Mutating a helical minibinder against a Eubacterium minor capsid protein

The target was a minor capsid protein from Eubacterium, or possibly one domain of it, and the binder was a 79-residue minibinder with three helices.

Target sequence: MENDLIAYIAEHVPALKDKIKPVYTSELEQPSMVYGTTPMTTGVVNQTQLNLKILAKDYDACKAMIDAVICALDMSSDMTYRLYRGIRFRATLAGGGEPVAPEAGGSEYFEATLYFIINWRKRNVTG

Starting binder sequence: NNGGITEAEDEELRENADLFALEALKLYPGDVDAAAQMLYQLYRRKLQKVRNDPHKLRLARRQYRYMLRALKRHAAAQQ

Modelled complex:
């Protein structure tokens, strides 16, 4: 499921292709994104929180990337589940999106965190 | 055709409806009326988006009927 979601984001936000990582390191390129997931509920439909931390050089670049990710992923007004690779899923924006300036001392990065709730299940390949 | 809706389209509507019903019950546990209201608001937004496309209007209306049926089924099964 994580790999499918990350591939989906990379396909729909080309600027992040090859720049989406599961853990933060001090050597991350810009723009880049760090992700994590937290399971919420399981069952016939699984519910998972997806955390996306966006790293960008300045406020405007950060806002632009926030908007691109929301445009690609937010399905809160859609009346459908999207089929992508091995899953059916529906992502809804749950919060975040405030750019935070780098700390004093010469940090180069603005950061923003987006929170999505992912409702998903595995797709049966035979139908 | 089934009222202009293909068999593949109808299967998709049923699968979506089942998933939406389960999602709504997870969001509003023990409150079927709140779950139904969530689905109604989503349906209203879809109708506005597709108001000029008769085929998409038919799809949206059929999916909404399926969503309400699925909601009743899953709510009863969880009691």
């Amino acid at each position: 499921m994580e790999n499918d979601l990350i591939a989906y984001i990379a396909e729909h936000v080309p600027a992040l292709k090859d720049k989406i990582k599961p853990v933060y390191t001090s050597e991350l390129e810009q723009p880049s994104m760090v992700y994590g997931t937290t399971p919420m509920t399981t069952g016939v439909v699984n519910q998972t929180q997806l955390n996306l931390k966006i790293l960008a050089k300045d406020y405007d670049a950060c806002k632009a990337m926030i908007d691109a990710v929301i445009c690609a992923l937010d399905m809160s007004s859609d009346m459908t589940y999207r089929l992508y690779r091995g899953i059916r899923f529906r992502a809804t924006l749950a919060g975040g999106g405030e750019p935070v300036a780098p700390e004093a001392g010469g940090s180069e990065y603005f950061e923003a965190t987006l929170y999505f709730i992912i409702n998903w299940r595995k797709r049966n390949v035979t139908g | 055709n089934n009222g202009g809706i293909t068999e593949a389209e109808d299967e998709e509507l049923r699968e979506n409806a089942d998933l939406f019903a389960l999602e709504a019950l997870k969001l509003y546990p023990g409150d079927v009326d709140a779950a139904a209201q969530m689905l109604y608001q989503l349906y209203r937004r879809k109708l506005q988006k597709v108001r000029n496309d008769p085929h998409k209007l038919r799809l949206a209306r059929r999916q909404y009927r399926y969503m309400l049926r699925a909601l009743k089924r899953h709510a009863a099964a969880q009691q």

The site on the target combined strand residues (Thr41, Val45, Gln47, Arg88, Arg90, Asn119 and Arg121) with loop residues (Val44 and the stretch from Ser76 to Tyr81). Helix 1 of the binder lay against both parts, while helices 2 and 3 met the loop around target Met79.

All structures and changes in binding described here were computed, not measured at the bench. Each variant was made from the best design so far and compared with it, and its mutations were carried forward only where stated.

1. K26I replaced binder Lys26 in helix 1, which hydrogen-bonded to target Thr41 and the backbone of Val45. The mutation was predicted to stabilize the complex and was carried forward. Ile26 made neither hydrogen bond and only grazed target Val45 and Gln47, so the contacts did not readily explain the gain. A compact hydrophobic side chain may suit the neighborhood of Val45 better than a flexible, charged one.

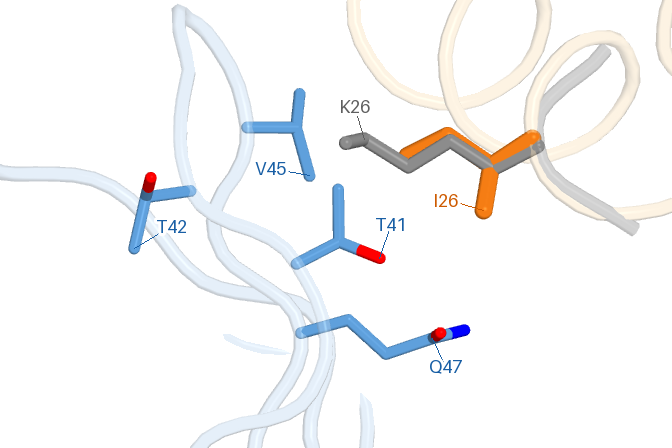
K26I, with the old side chain in gray, the new one in orange, and target Thr41, Val45 and Gln47 in blue. Throughout, dashed lines are the polar contacts of just the one model drawn; only those that persist from model to model count as bonds in the text.

2. I26Q put an amide in place of the new Ile26 and its light contacts with target Val45 and Gln47. The calculation disfavored it. Gln26 rested against target Val45 and hydrogen-bonded to its backbone, as lysine had. Such a bond may not repay the cost of stripping water from a polar side chain here.

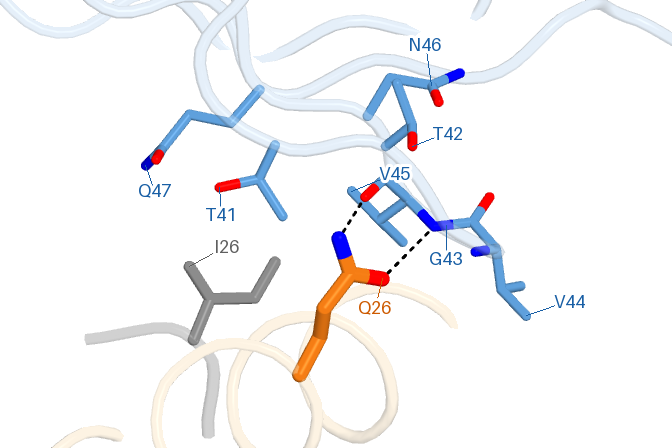
I26Q beside the target stretch from Thr41 to Gln47.

3. N16A shortened binder Asn16 in helix 1, which lay against target Thr80 and hydrogen-bonded to the backbone of Tyr81. This variant was predicted to destabilize the complex. Ala16 had no lasting contact with the target, suggesting that alanine's preference for helices could not make up for the lost link to the loop.

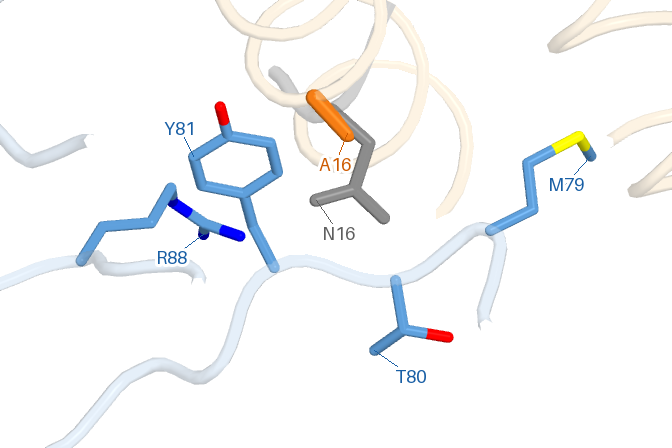
N16A with target Met79, Thr80, Tyr81 and Arg88.

4. N16S offered a small hydroxyl where the same asparagine met target Thr80 and Tyr81. It was disfavored by the calculation. Ser16 only brushed target Tyr81; serine can donate a hydrogen bond, but it was probably too short to reach the backbone.

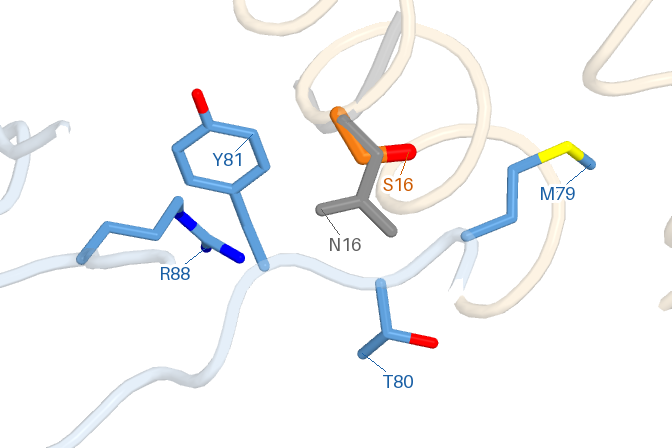
N16S near target Thr80, Tyr81 and Arg88.

5. N16D kept the shape of binder Asn16 but turned the amide that bonded to the target Tyr81 backbone into a carboxylate. The predicted complex was less stable. Asp16 touched target Tyr81 and formed a salt bridge with Arg88, while binder Glu15 lost its own bridge to that arginine. Binder Gln63 also lost its hydrogen bond to the target Met79 backbone, although binder Leu19 and Ile26 gained packing. All three replacements were consistent with a need for a hydrogen-bond donor of asparagine's reach.

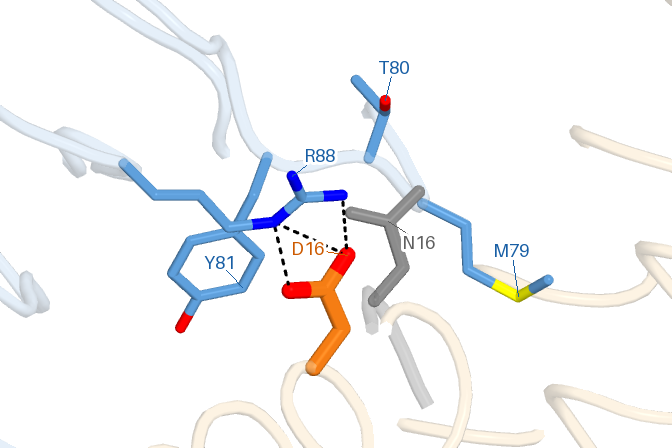
N16D shown with target Met79, Thr80, Tyr81 and Arg88.

6. E15R reversed the charge of binder Glu15 in helix 1, which lay along target Arg88 and formed a salt bridge with it. The calculation disfavored the reversal. Arg15 still touched target Arg88, but two positive charges now sat close together, and their repulsion was the likely cost.

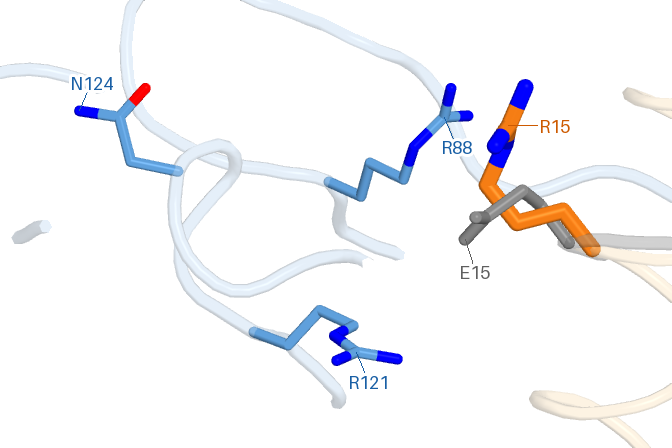
E15R with target Arg88, Arg121 and Asn124.

7. R44Q removed the charge of binder Arg44, a helix 2 residue with no persistent target contact. Predicted stability was essentially unchanged, and the mutation was not kept. Gln44 did not engage the target either, as expected for a position outside the interface.

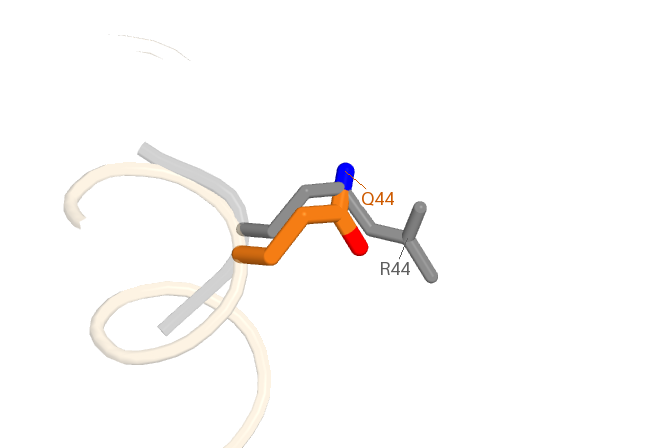
R44Q, with no target residue close enough to be drawn.

8. N16I/E23Y changed two polar residues of binder helix 1. Asn16 had contacted target Thr80 and Tyr81, while Glu23 had hydrogen-bonded to target Tyr81 and Asn119 and formed a salt bridge with Arg90. The pair was predicted to destabilize the complex severely. The binder could no longer be placed reliably, so no new contacts could be read. Removing two polar anchors was a plausible cause, but this variant alone could not apportion the damage.

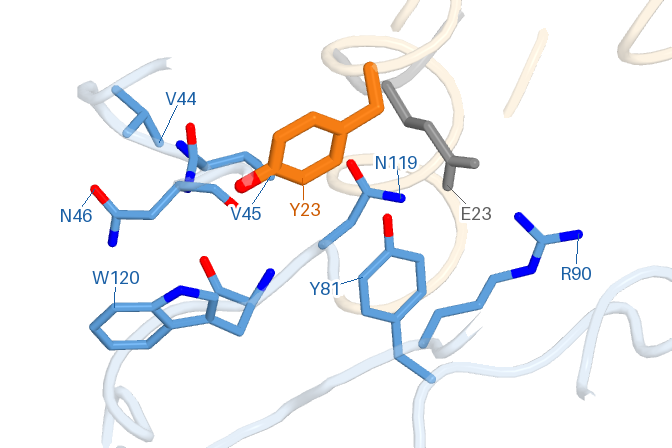
E23Y in the double variant, laid onto the earlier design's pose, with target Tyr81, Arg90 and Asn119.

9. K49E/A60T altered binder Lys49 in helix 2, which formed a salt bridge with target Asp78, and binder Ala60 in helix 3, which just reached target Met79. The calculation was indifferent, and neither mutation was kept. Glu49 only skimmed target Ser77, and Thr60 settled against target Met79 as binder Tyr43 lost contact with it. Either the salt bridge mattered little or the two mutations offset each other.

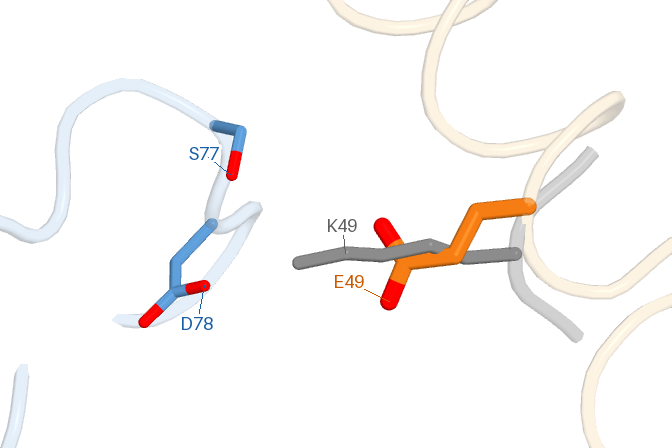
K49E next to target Ser77 and Asp78.

10. N2S/L59K changed binder Asn2 in the N-terminal loop and Leu59 in helix 3, neither of which held any regular contact with the target. The variant was neither favored nor disfavored and was set aside. Ser2 and Lys59 also stayed out of the interface, which probably explained the lack of effect.

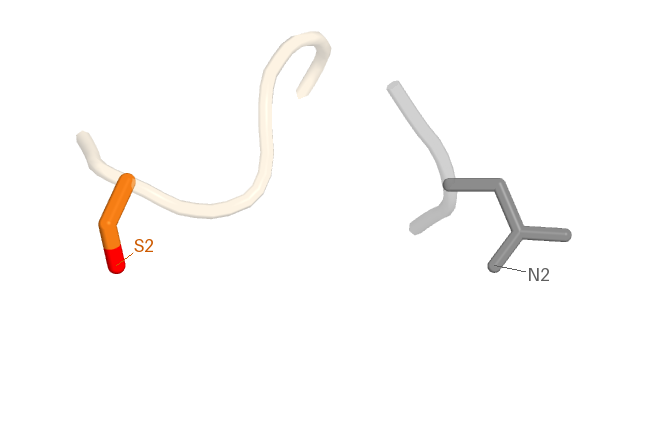
N2S, with the old binder laid onto the new pose and no target residue near enough to draw.

11. L42A/K49H replaced two residues of binder helix 2. Leu42 had loosely bordered target Ser76 through Met79 and Arg90, and Lys49 had paired with target Asp78. Together the mutations were predicted to destabilize the complex. Ala42 kept only a faint contact with target Met79, and His49 kept no steady one. Binder Lys46 took over the bridge to Asp78, but binder Phe20 lost its packing against target Thr80 and Tyr81. Leu42 may have braced this part of the interface, though its role was not isolated.

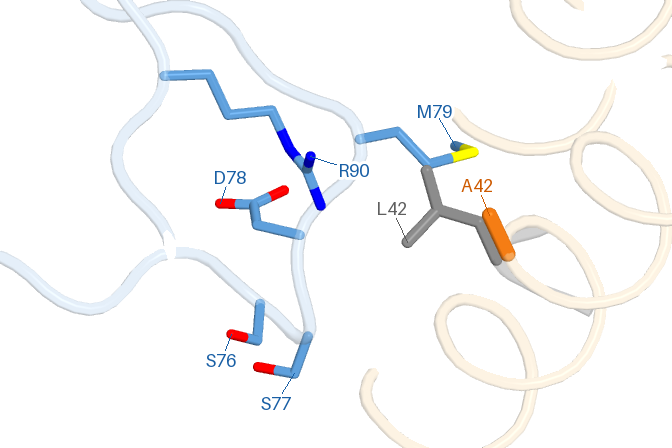
L42A with target Ser76 through Met79 and Arg90.

12. E23Y, now alone, replaced the binder glutamate that linked target Tyr81, Arg90 and Asn119. It was strongly disfavored by the calculation, and again no trustworthy binding arrangement emerged. This mutation was therefore enough to produce a loss like that of variant 8, leaving the effect of N16I unknown. A bulky, neutral ring presumably could not stand in for a carboxylate among these polar partners.

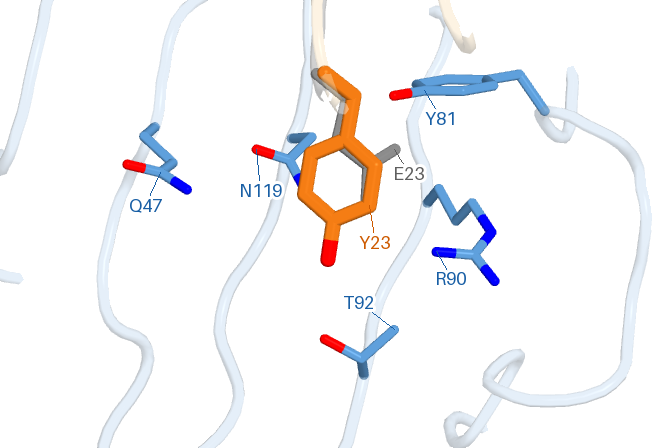
E23Y with target Gln47, Tyr81, Arg90, Thr92 and Asn119.

13. F20Q/L42W removed an aromatic ring from binder helix 1 and added one to helix 2. Phe20 had nestled among target Met79, Thr80, Tyr81 and Arg90, while Leu42 had lightly touched the same loop. The calculation disfavored the combination. Gln20 contacted target Met79 and Tyr81 and hydrogen-bonded to the Met79 backbone, and Trp42 also leaned on Met79. Contacts shifted widely: among other changes, binder Met38 gained packing against that methionine while binder Tyr43 and Lys46 lost it. The missing phenyl ring, crowding by tryptophan, or both could have been responsible.

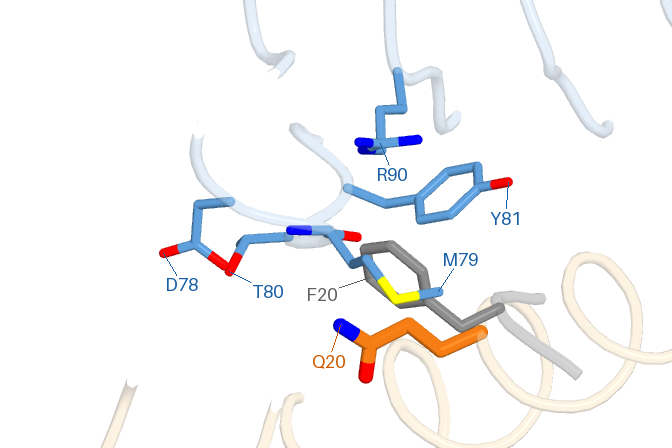
F20Q among target Met79, Thr80, Tyr81 and Arg90.

14. K46Y replaced binder Lys46 in helix 2, which lay against target Met79. This mutation was favored by the calculation and joined the best design so far. Tyr46 covered both Asp78 and Met79 of the target, although binder Met67 lost its Met79 contact in this model. A flat, rigid ring probably gave the loop a broader surface to rest on than lysine did.

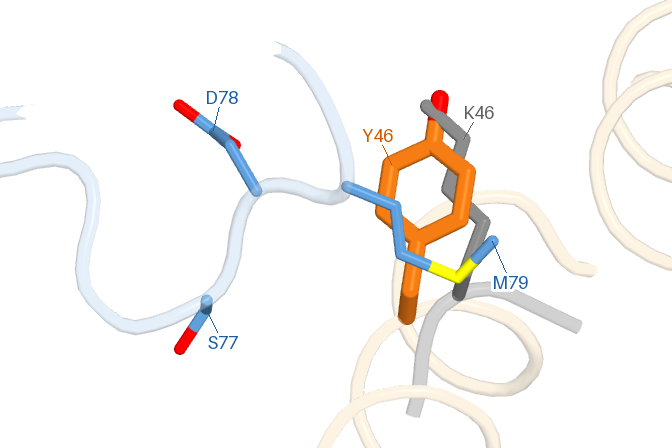
K46Y beside target Ser77, Asp78 and Met79.

15. E15L/L27N changed binder Glu15, the salt-bridge partner of target Arg88, and binder Leu27, which scarcely reached target Gln47 from farther along helix 1. The pair was predicted to stabilize the complex, and both mutations were kept. Leu15 packed against target Arg88, which binder Leu19 no longer did, and Asn27 hydrogen-bonded to target Gln47. Binder Ile26 also gained contact with target Thr41. Neither mutation could be credited alone, but a negative charge at position 15 appeared dispensable, consistent with repulsion being the trouble in variant 6.

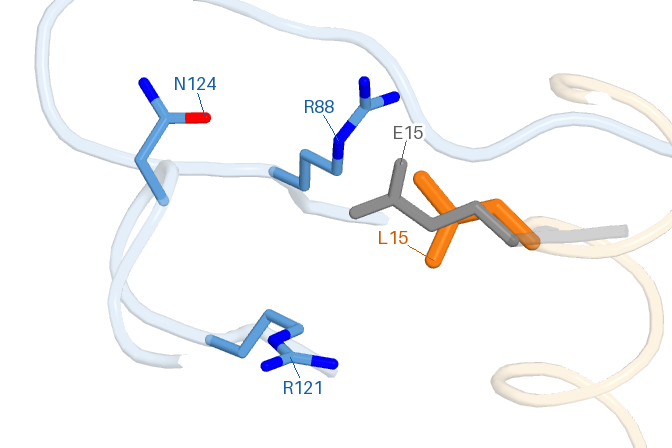
E15L with target Arg88, Arg121 and Asn124.

16. M67I introduced a branched side chain at binder Met67 in helix 3, which again touched target Met79 in the best design so far. The prediction was a less stable complex. Ile67 kept that contact and binder Leu19 gained one with target Val45, but binder Asn16 lost its hydrogen bond to the target Tyr81 backbone. The stiffer isoleucine may have shifted how the loop sat against the helices.

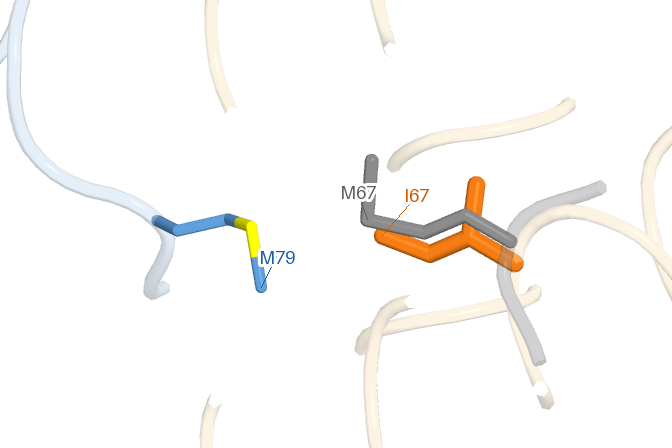
M67I next to target Met79.

17. I26Q was tried in the updated binder, where Ile26 packed against target Thr41 and Val45. The calculation disfavored it, as in variant 2. Gln26 hydrogen-bonded to the target Val45 backbone but gave up the packing, strengthening the inference that nonpolar contact was worth more here than a hydrogen bond.

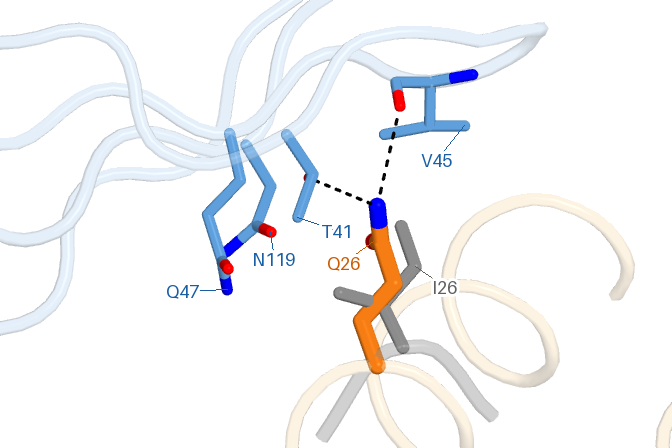
I26Q with target Thr41, Val45, Gln47 and Asn119.

18. Q63W enlarged binder Gln63 in helix 3, which both touched target Met79 and hydrogen-bonded to its backbone. The mutation was predicted to destabilize the complex greatly. Trp63 still met the methionine but made no such bond. Binder Tyr43 lost its contact with target Met79, and binder Tyr46 its contact with target Asp78. The large indole probably disrupted a close fit around the loop as well as removing a polar anchor.

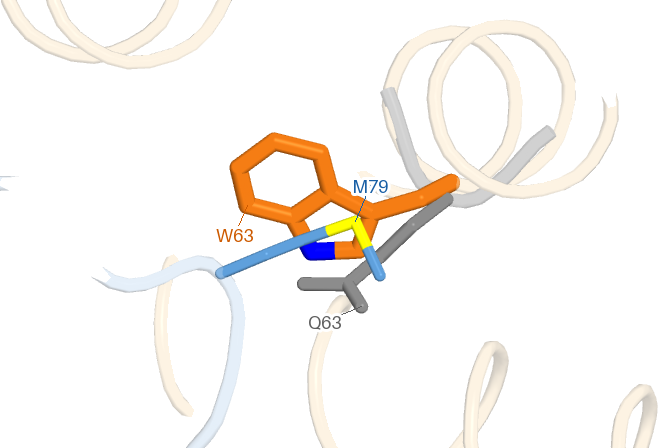
Q63W next to target Met79.

The best design overall was variant 15, which carried E15L/K26I/L27N/K46Y. The calculation favored it over the starting design by a wide margin, and its interface was predicted with confidence.

Final binder sequence: NNGGITEAEDEELRLNADLFALEALINYPGDVDAAAQMLYQLYRRYLQKVRNDPHKLRLARRQYRYMLRALKRHAAAQQ

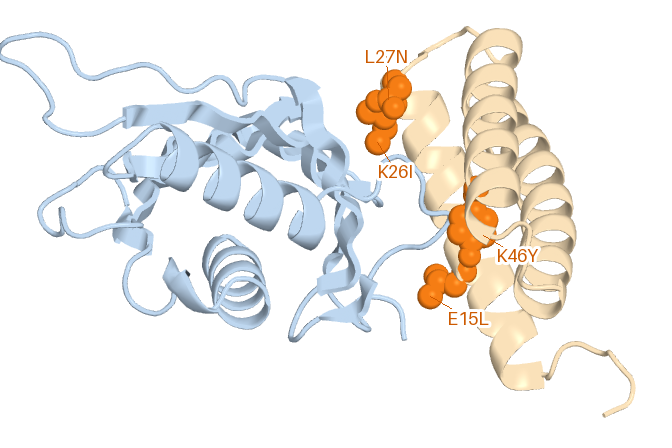
The whole final complex, with the target in pale blue, the binder in pale orange and the side chains that differ from the start as orange spheres.

Against this target, the predictions favored two polar anchors on binder helix 1: Glu23 facing target Tyr81, Arg90 and Asn119, and Asn16 reaching the target Tyr81 backbone. Hydrophobic binder residues surrounded them, with Phe20 against the loop, Leu19 and Leu22 adding contacts that were never mutated, and isoleucine preferred at position 26 beside target Val45. Binder Leu15 and Asn27 were favored as a pair. On helices 2 and 3, the preferred arrangement enclosed target Met79 with an aromatic Tyr46, a hydrogen-bonding Gln63 and a flexible Met67, alongside Leu42 and Tyr43.

The binder changes most strongly disfavored were large aromatic residues at positions 23 and 63. The predictions also argued against replacing Asn16, a positive charge at 15, lysine or glutamine at 26, and isoleucine at 67. Changes at 20 and 42 were disfavored too, though only tested in pairs, while those away from the interface made little predicted difference.